Side-chain swaps in a minibinder against a ricin B lectin domain

A site made largely of loops poses an awkward chemical problem: exposed nonpolar groups lie among hydroxyls, amides and charges, and a binder has to cover the former without stranding the latter away from water. The target here, a ricin B lectin domain-containing protein from Ceratobasidium sp. AG-Ba, presented such a surface.

Target sequence: MSLSDGTYRIYNTDVTTPLGSPLYVSQSGNQIIVSGFSNDIIEAKGTKDEKYTLQFSRNGRYIIARDGRLQFGTKPYEWRIFKIDTDKWKIVATAEDLCLFIPQSATSGSRILLLPQQGLHGQFWNFE

Starting minibinder, 64 residues: KKFREWTLEERRDDFKEQAKKVKAYADKLKAEGKNDETFKGVEFDLEFIKEDIKDLEEEIAAAQ

The predicted pose of the binder on its target:
Amino acid sequence: MSLSDGTYRIYNTDVTTPLGSPLYVSQSGNQIIVSGFSNDIIEAKGTKDEKYTLQFSRNGRYIIARDGRLQFGTKPYEWRIFKIDTDKWKIVATAEDLCLFIPQSATSGSRILLLPQQGLHGQFWNFE
Amino acid sequence: KKFREWTLEERRDDFKEQAKKVKAYADKLKAEGKNDETFKGVEFDLEFIKEDIKDLEEEIAAAQ
Repeated sequence: MSLSDGTYRIYNTDVTTPLGSPLYVSQSGNQIIVSGFSNDIIEAKGTKDEKYTLQFSRNGRYIIARDGRLQFGTKPYEWRIFKIDTDKWKIVATAEDLCLFIPQSATSGSRILLLPQQGLHGQFWNFE
Repeated sequence: KKFREWTLEERRDDFKEQAKKVKAYADKLKAEGKNDETFKGVEFDLEFIKEDIKDLEEEIAAAQ
């Protein structure tokens, strides 16, 4: 089952703020971070074979993987995005088997990491 | 009603309501003498919400 093309807020399914808000994929300055509140809508466009580009609607910057890190790009990057369970997806760098991840200790303002796939909650995201 | 279906005004109003809750919680933690990572994350969100509200107000004005 594939992700529909569209605009979403993307949030971590298991790591929340102290007030119980999800931690959303967001941007602050030149960093891709999580926050408990987000005005960032992210456009997911399918390309092929469960691959998608991710682009912030607010300023058109793409979410890309480079040098083992999340960065902004002016050109799209193809992420593998696939469903693990109801409302639970992984977002994986195409060439490196690294996924978007935040640790259980993450707070608002924490940078989102690219780490090898683990069986842990910090690598699962919902697209709403 | 899903977030992507909200108007800019609905987002602004919701963010203002959430800012009140975050501020109240931040004030509570401050009164308790907290200065840990939890408190710092709450303060980050308070500042982040304020900036988002400002951006939304500007976007709403530009759309009129």

All structures and binding effects were predicted by computation, and none was measured. Each mutant was made from the best design so far, called the baseline, and compared with it. The first baseline was the starting design, which could not be placed on the target with confidence.

1. T38W, in the binder's second helix, lowered predicted affinity. The swap replaced a small hydroxyl-bearing side chain with a bulky indole. Neither version had a reliable binding mode, so there were no contacts to explain the difference, and threonine stayed.

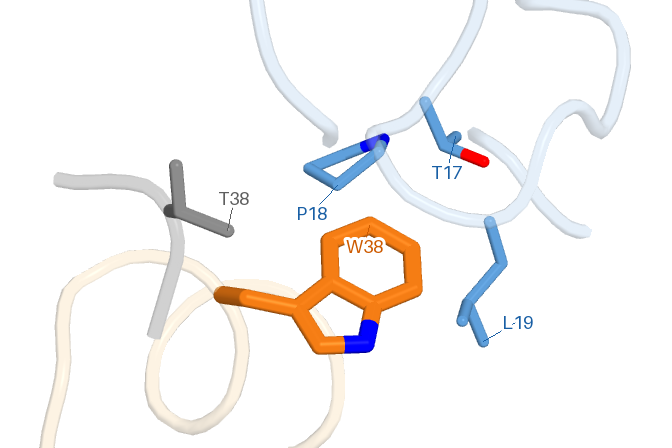
The T38W swap near target T17, P18 and L19, with the old side chain gray, the new one orange and target residues blue, as in all the close-ups. Throughout, dashed lines are the polar contacts of just the one model drawn; the text follows the consensus of the predictions, so the two can differ.

2. F48K, also in helix 2, made a far better predicted binder. The complex now had a defined arrangement, in which the lysine formed a salt bridge with target D40, although it also lay near the positive charge of target R58. A flexible, charged side chain probably suited this polar patch better than a phenyl ring. The mutant became the baseline.

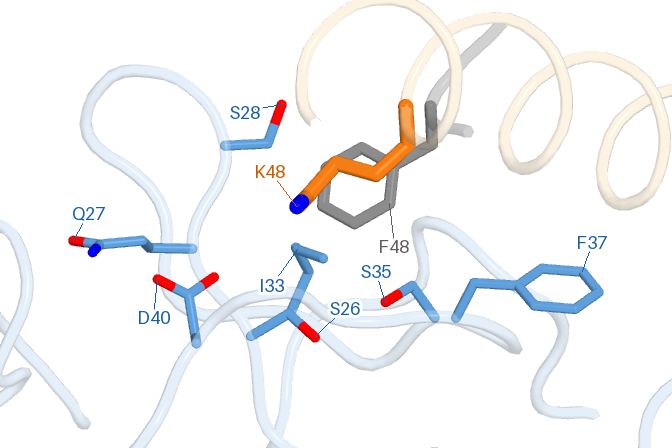
F48K with target S26, Q27, S28 and D40 among the surrounding residues.

3. L56K, late in helix 2, was expected to reduce affinity sharply. Leucine had rested against target N39, which lysine only grazed. Binder R11 also lost its hydrogen bond to N39, and binder V42 its contact with target P18. The leucine apparently helped seat the binder, even though its partner was polar, and it was kept.

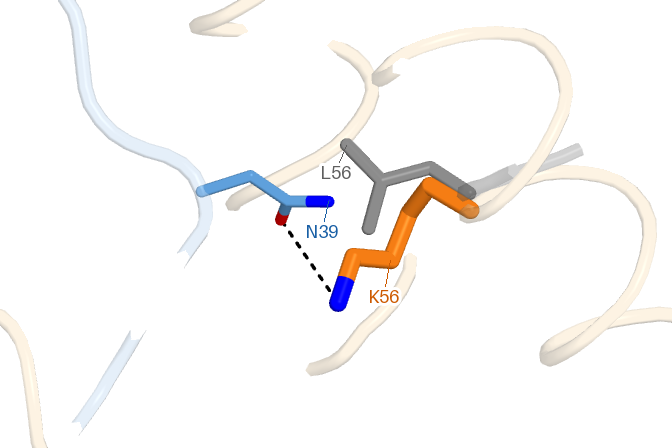
L56K beside target N39.

4. K21G in helix 1, together with D45K in helix 2, underperformed badly in silico. Binder K21 had only brushed target L19, whereas D45 had lain against target F37 and hydrogen-bonded to S108 and the G36 backbone. The mutant could not be placed reliably. Glycine may have loosened the helix and the charge reversal may have broken those bonds, but this pair could not separate the effects. Neither swap was kept.

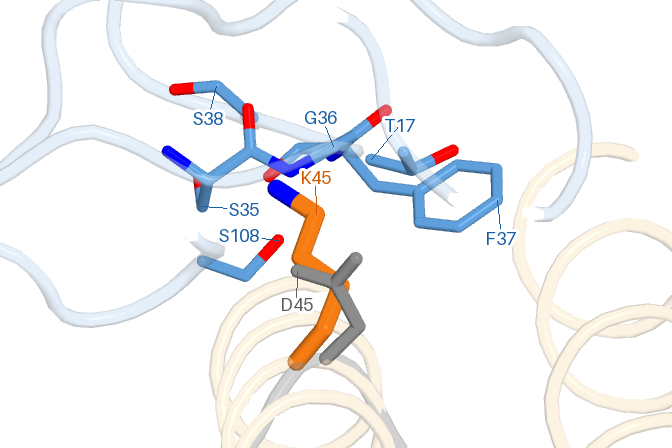
D45K, laid onto the earlier design's pose, with target S35, G36, F37 and S108.

5. With F3L, in the binder's N-terminal loop, predicted affinity was much lower. Leucine touched target R9 and I41 just as phenylalanine had, so the contact partners did not explain the drop. A broad, flat ring may have covered those side chains more fully. F3 was retained.

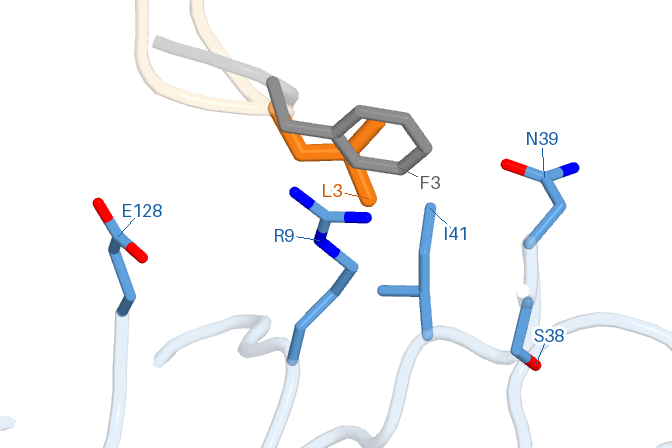
F3L near target R9, N39 and I41.

6. R4V in the N-terminal loop and D52F in helix 2 together increased predicted affinity. Arginine had only skimmed target T7, Y8 and E128, while valine settled against Y8 and I41. At position 52, a salt bridge to target R58 and a hydrogen bond to the N39 backbone gave way to a ring lying across S38, N39 and D40. Binder F3 gained contact with target N39, and binder K48 exchanged its D40 salt bridge for a hydrogen bond to the target's Q27 backbone. Better packing plausibly outweighed the lost charge pairs, though neither swap could be credited alone. Both entered the baseline.

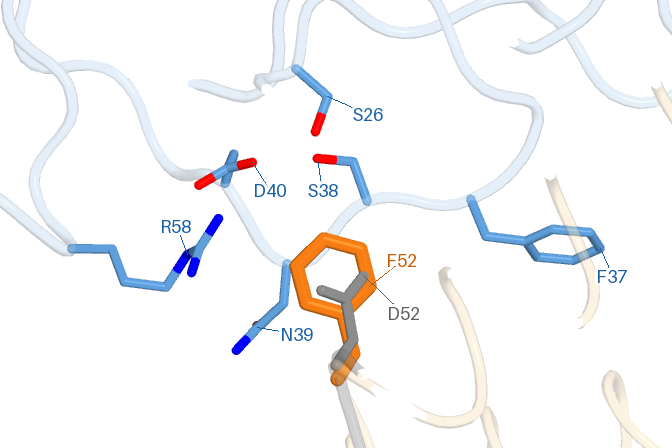
D52F with target S38, N39, D40 and R58.

7. G41N, in helix 2, gave a far poorer predicted binder. Glycine had made glancing contact with target S108, and with asparagine no dependable complex emerged. The helix may have passed too close to that target loop to leave room for a side chain of this size, so the baseline's glycine seemed the better fit.

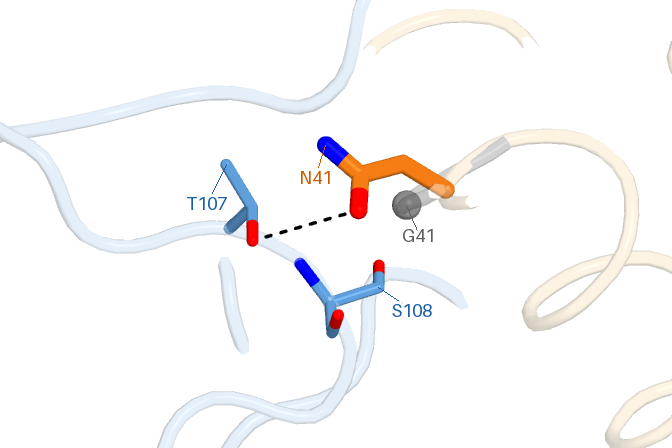
G41N next to target T107 and S108.

8. V22M, in helix 1, decreased predicted affinity steeply. Both side chains met target L19 and F37. Elsewhere, binder F15 gained contact with target F37 and binder F52 with target R58, while binder V4 left target Y8. The longer methionine may have shifted the whole binder, but the contacts gave no clear reason for so large a loss. Valine stayed.

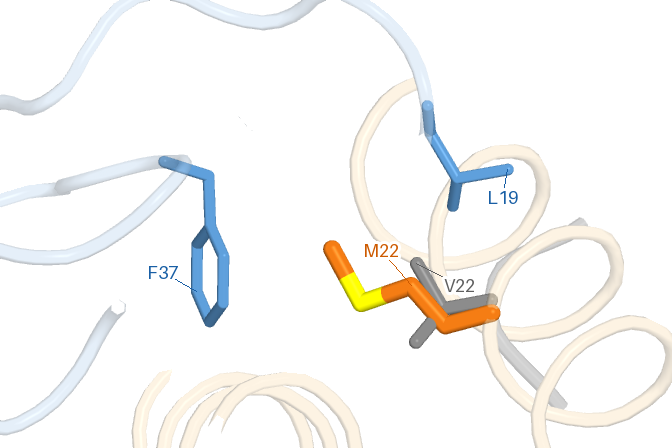
V22M with target L19 and F37.

9. Y25W, further along helix 1, was expected to reduce affinity greatly. Tyrosine had covered target P18 and L19, a natural pairing of an aromatic ring with proline and leucine. The tryptophan mutant had no trustworthy placement, which suggested that the larger ring fitted poorly there. It was dropped.

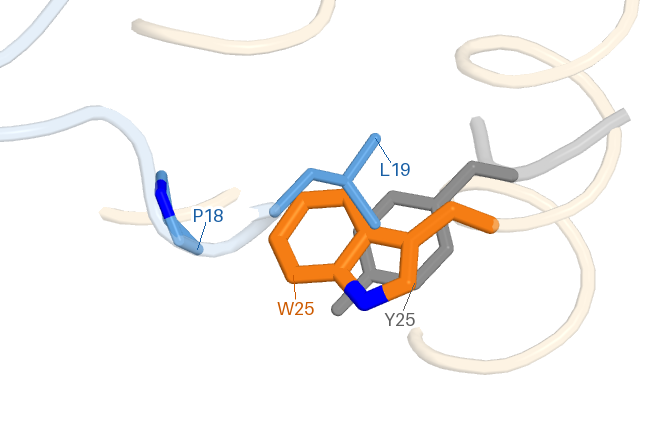
Y25W alongside target P18 and L19.

10. For D45E, in helix 2, predicted affinity was far lower. Glutamate kept the charge and the hydrogen bond to target S108, and it touched G36 and F37, but it no longer bonded to the G36 backbone. Binder V42 also lost target P18. One extra methylene probably carried the carboxylate out of position for making both bonds, and aspartate remained.

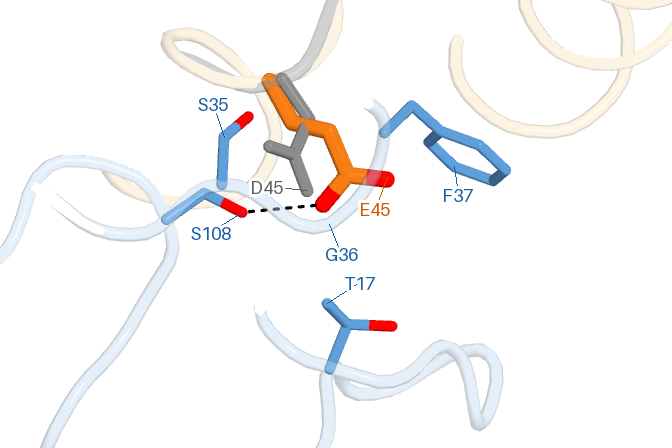
D45E among target S35, G36, F37 and S108.

11. F15I, in helix 1, strongly underperformed the baseline in silico. The phenyl ring had lain over target S38 and N39, and with isoleucine the binding mode became uncertain. A shorter, beta-branched side chain presumably could not offer this loop the same flat face. The swap was discarded.

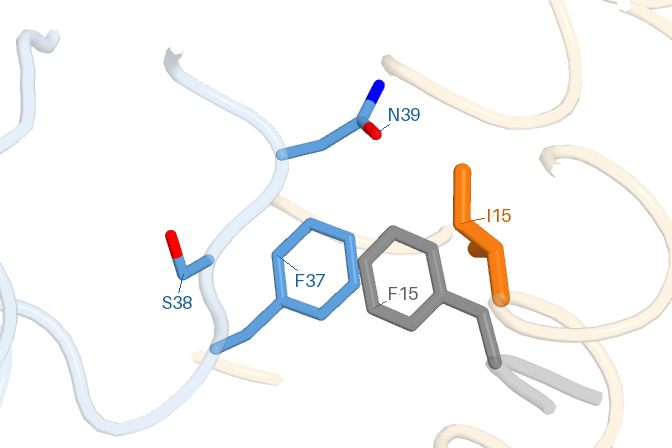
F15I near target F37, S38 and N39.

12. F44V, in helix 2, produced a much poorer predicted binder. Phenylalanine had bridged target S28 and I33 on the strands and S108 and G109 in a loop. The mutant could not be positioned with confidence, probably because valine was too short to fill the space between those segments. F44 was kept.

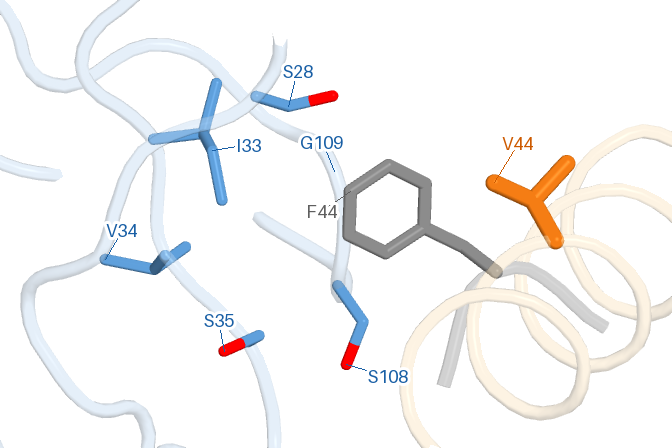
F44V, laid onto the earlier design's pose, with target S28, I33, S108 and G109.

13. When R11Q in helix 1 was combined with F52W in helix 2, predicted affinity decreased markedly. Arginine had hydrogen-bonded to target N39, whereas the shorter glutamine found no lasting partner. Tryptophan kept contact with N39 but exchanged target S38 and D40 for F37 and R58. Binder D45 and K48 picked up target S35, while binder F3 lost N39 and V4 lost Y8. Either the missing bond or the larger ring could have been responsible, and neither swap went forward.

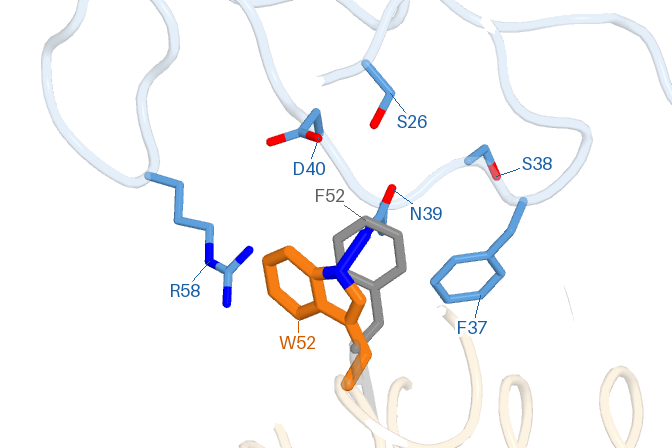
F52W with target F37, S38, N39, D40 and R58.

14. F3D in the N-terminal loop, paired with D55Q in helix 2, gave much lower predicted affinity. The new aspartate formed a salt bridge with target R9 but gave up the ring's packing against R9, N39 and I41. At position 55, a salt bridge to target R58 dwindled to a faint contact. Among other shifts, binder R11 came near the like-charged target R9, binder V4 lost Y8 and binder V22 lost F37. The new charge pair evidently did not repay these costs, which could not be assigned to one swap. The baseline stood.

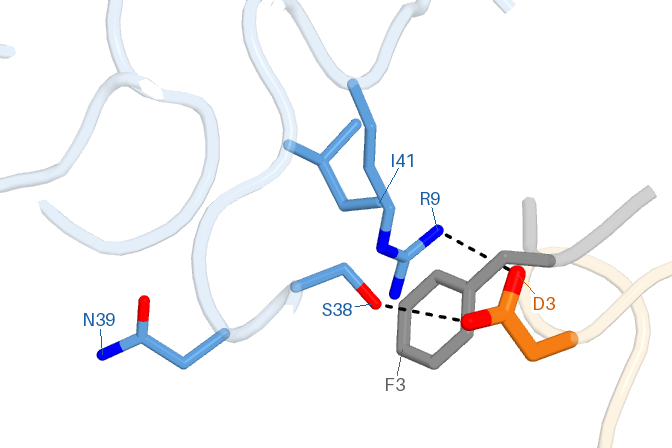
F3D beside target R9, S38, N39 and I41.

15. F3W, in the same loop, was expected to reduce affinity. Tryptophan reached the same target residues as phenylalanine, R9, N39 and I41, but binder V4 lost I41 and binder R11 lost its hydrogen bond to N39. The penalty was milder than leucine's had been on an earlier baseline, consistent with a position that favored a ring but where an indole disturbed the neighbors. Phenylalanine stayed.

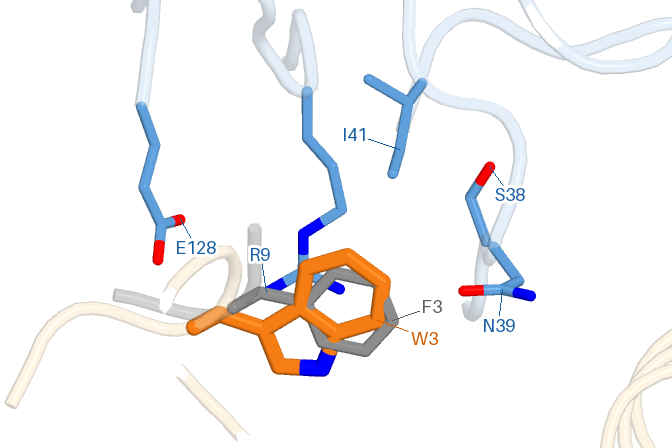
F3W with target R9, N39, I41 and E128.

16. F15S, in helix 1, underperformed by a wide margin in silico. Serine touched target F37 instead of S38 and N39. Binder D45 gained a hydrogen bond to target S35 and binder F52 reached F37, but the binder's R11, V4 and V22 lost their holds on N39, Y8 and F37, respectively. Taken with F15I, this suggested that the ring helped set the binder's position over the loop, and F15 was retained.

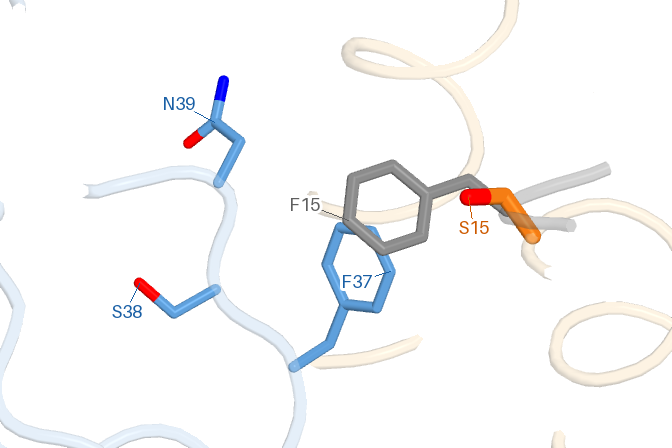
F15S next to target F37, S38 and N39.

17. D45K, this time alone, lowered predicted affinity severely. Aspartate had hydrogen-bonded to target S108 and the G36 backbone, and the lysine mutant had no well-defined binding mode. A long, positive side chain could hardly replace a short hydrogen-bond acceptor. This swap might therefore have sufficed to explain mutant 4, although K21G was never tested separately. D45 stayed.

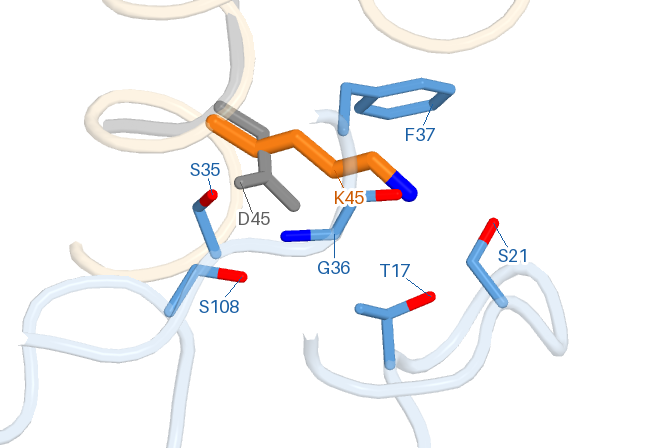
D45K, laid onto the earlier design's pose, near target T17, G36, F37 and S108.

18. Q18F, in helix 1, made a far poorer predicted binder. Both residues leaned on target F37. With phenylalanine present, binder V22 lost F37 while binder F15 gained it, and binder V4 reached target T7. The added ring may have crowded the side chains already gathered around F37. Glutamine was kept.

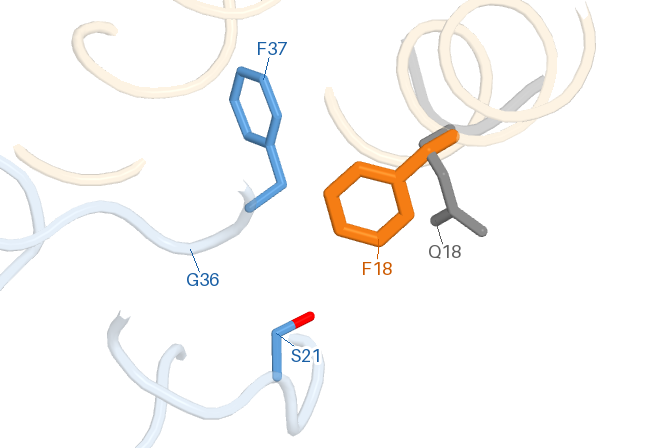
Q18F with target S21, G36 and F37.

19. I49L, in helix 2, outperformed the baseline in silico. Both isomers contacted target F37, but in the mutant binder E51 gained a salt bridge with target R58. Leucine's different branching and greater helix preference may have let the helix sit slightly differently, bringing that charge pair within reach. The swap was carried forward.

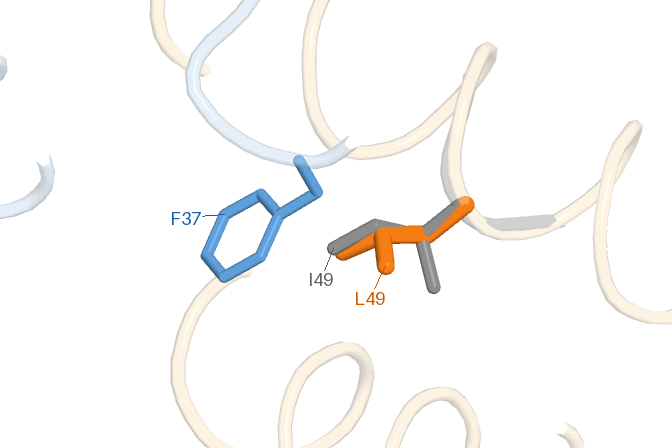
I49L beside target F37.

The best design overall was mutant 19, which carried R4V, F48K, I49L and D52F. Its predicted affinity was far higher than that of the start, and its interface was modelled with confidence.

Final sequence: KKFVEWTLEERRDDFKEQAKKVKAYADKLKAEGKNDETFKGVEFDLEKLKEFIKDLEEEIAAAQ

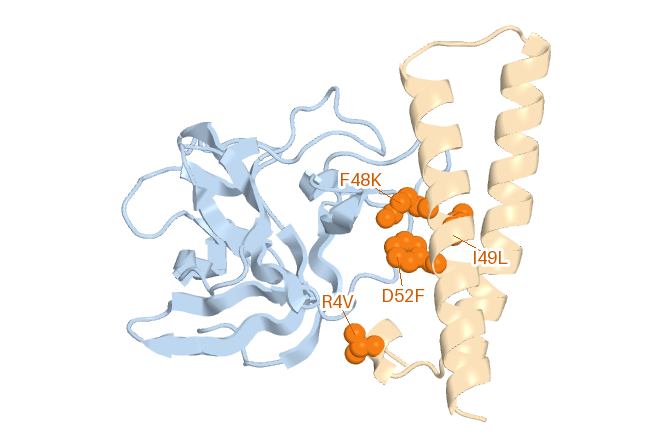
The whole final complex, with the target pale blue, the binder pale orange and the side chains that differ from the start as orange spheres.

The predictions favored a binder that enclosed the target loop from G36 to I41 with closely sized side chains. Binder Q18, V22 and L49 surrounded target F37, while phenylalanines at 15 and 52 lay over target S38 and N39, supported at N39 by binder L56 and a hydrogen bond from R11. At the N-terminus, a phenyl ring at 3 and a compact valine at 4 covered target Y8, R9 and I41. Binder F44 spanned the space between target I33 and the S108 loop, and binder Y25, T38 and V42 covered target P18.

Among polar positions, the predictions favored aspartate specifically at binder 45, bonded to target G36 and S108, and lysine over phenylalanine at 48. The acidic binder residues E51 and D55 paired with target R58, although their individual contributions, like those of V4, R11 and F52, were never isolated.

The changes to avoid, as modelled, were replacing the rings at binder 3, 15 or 44 with smaller side chains, adding bulk at 3, 18, 22, 25 or 41, lengthening or reversing the charge of D45, and putting lysine at 56. On this surface, predicted affinity seemed to depend more on the fit of each side chain than on extra size or hydrophobicity.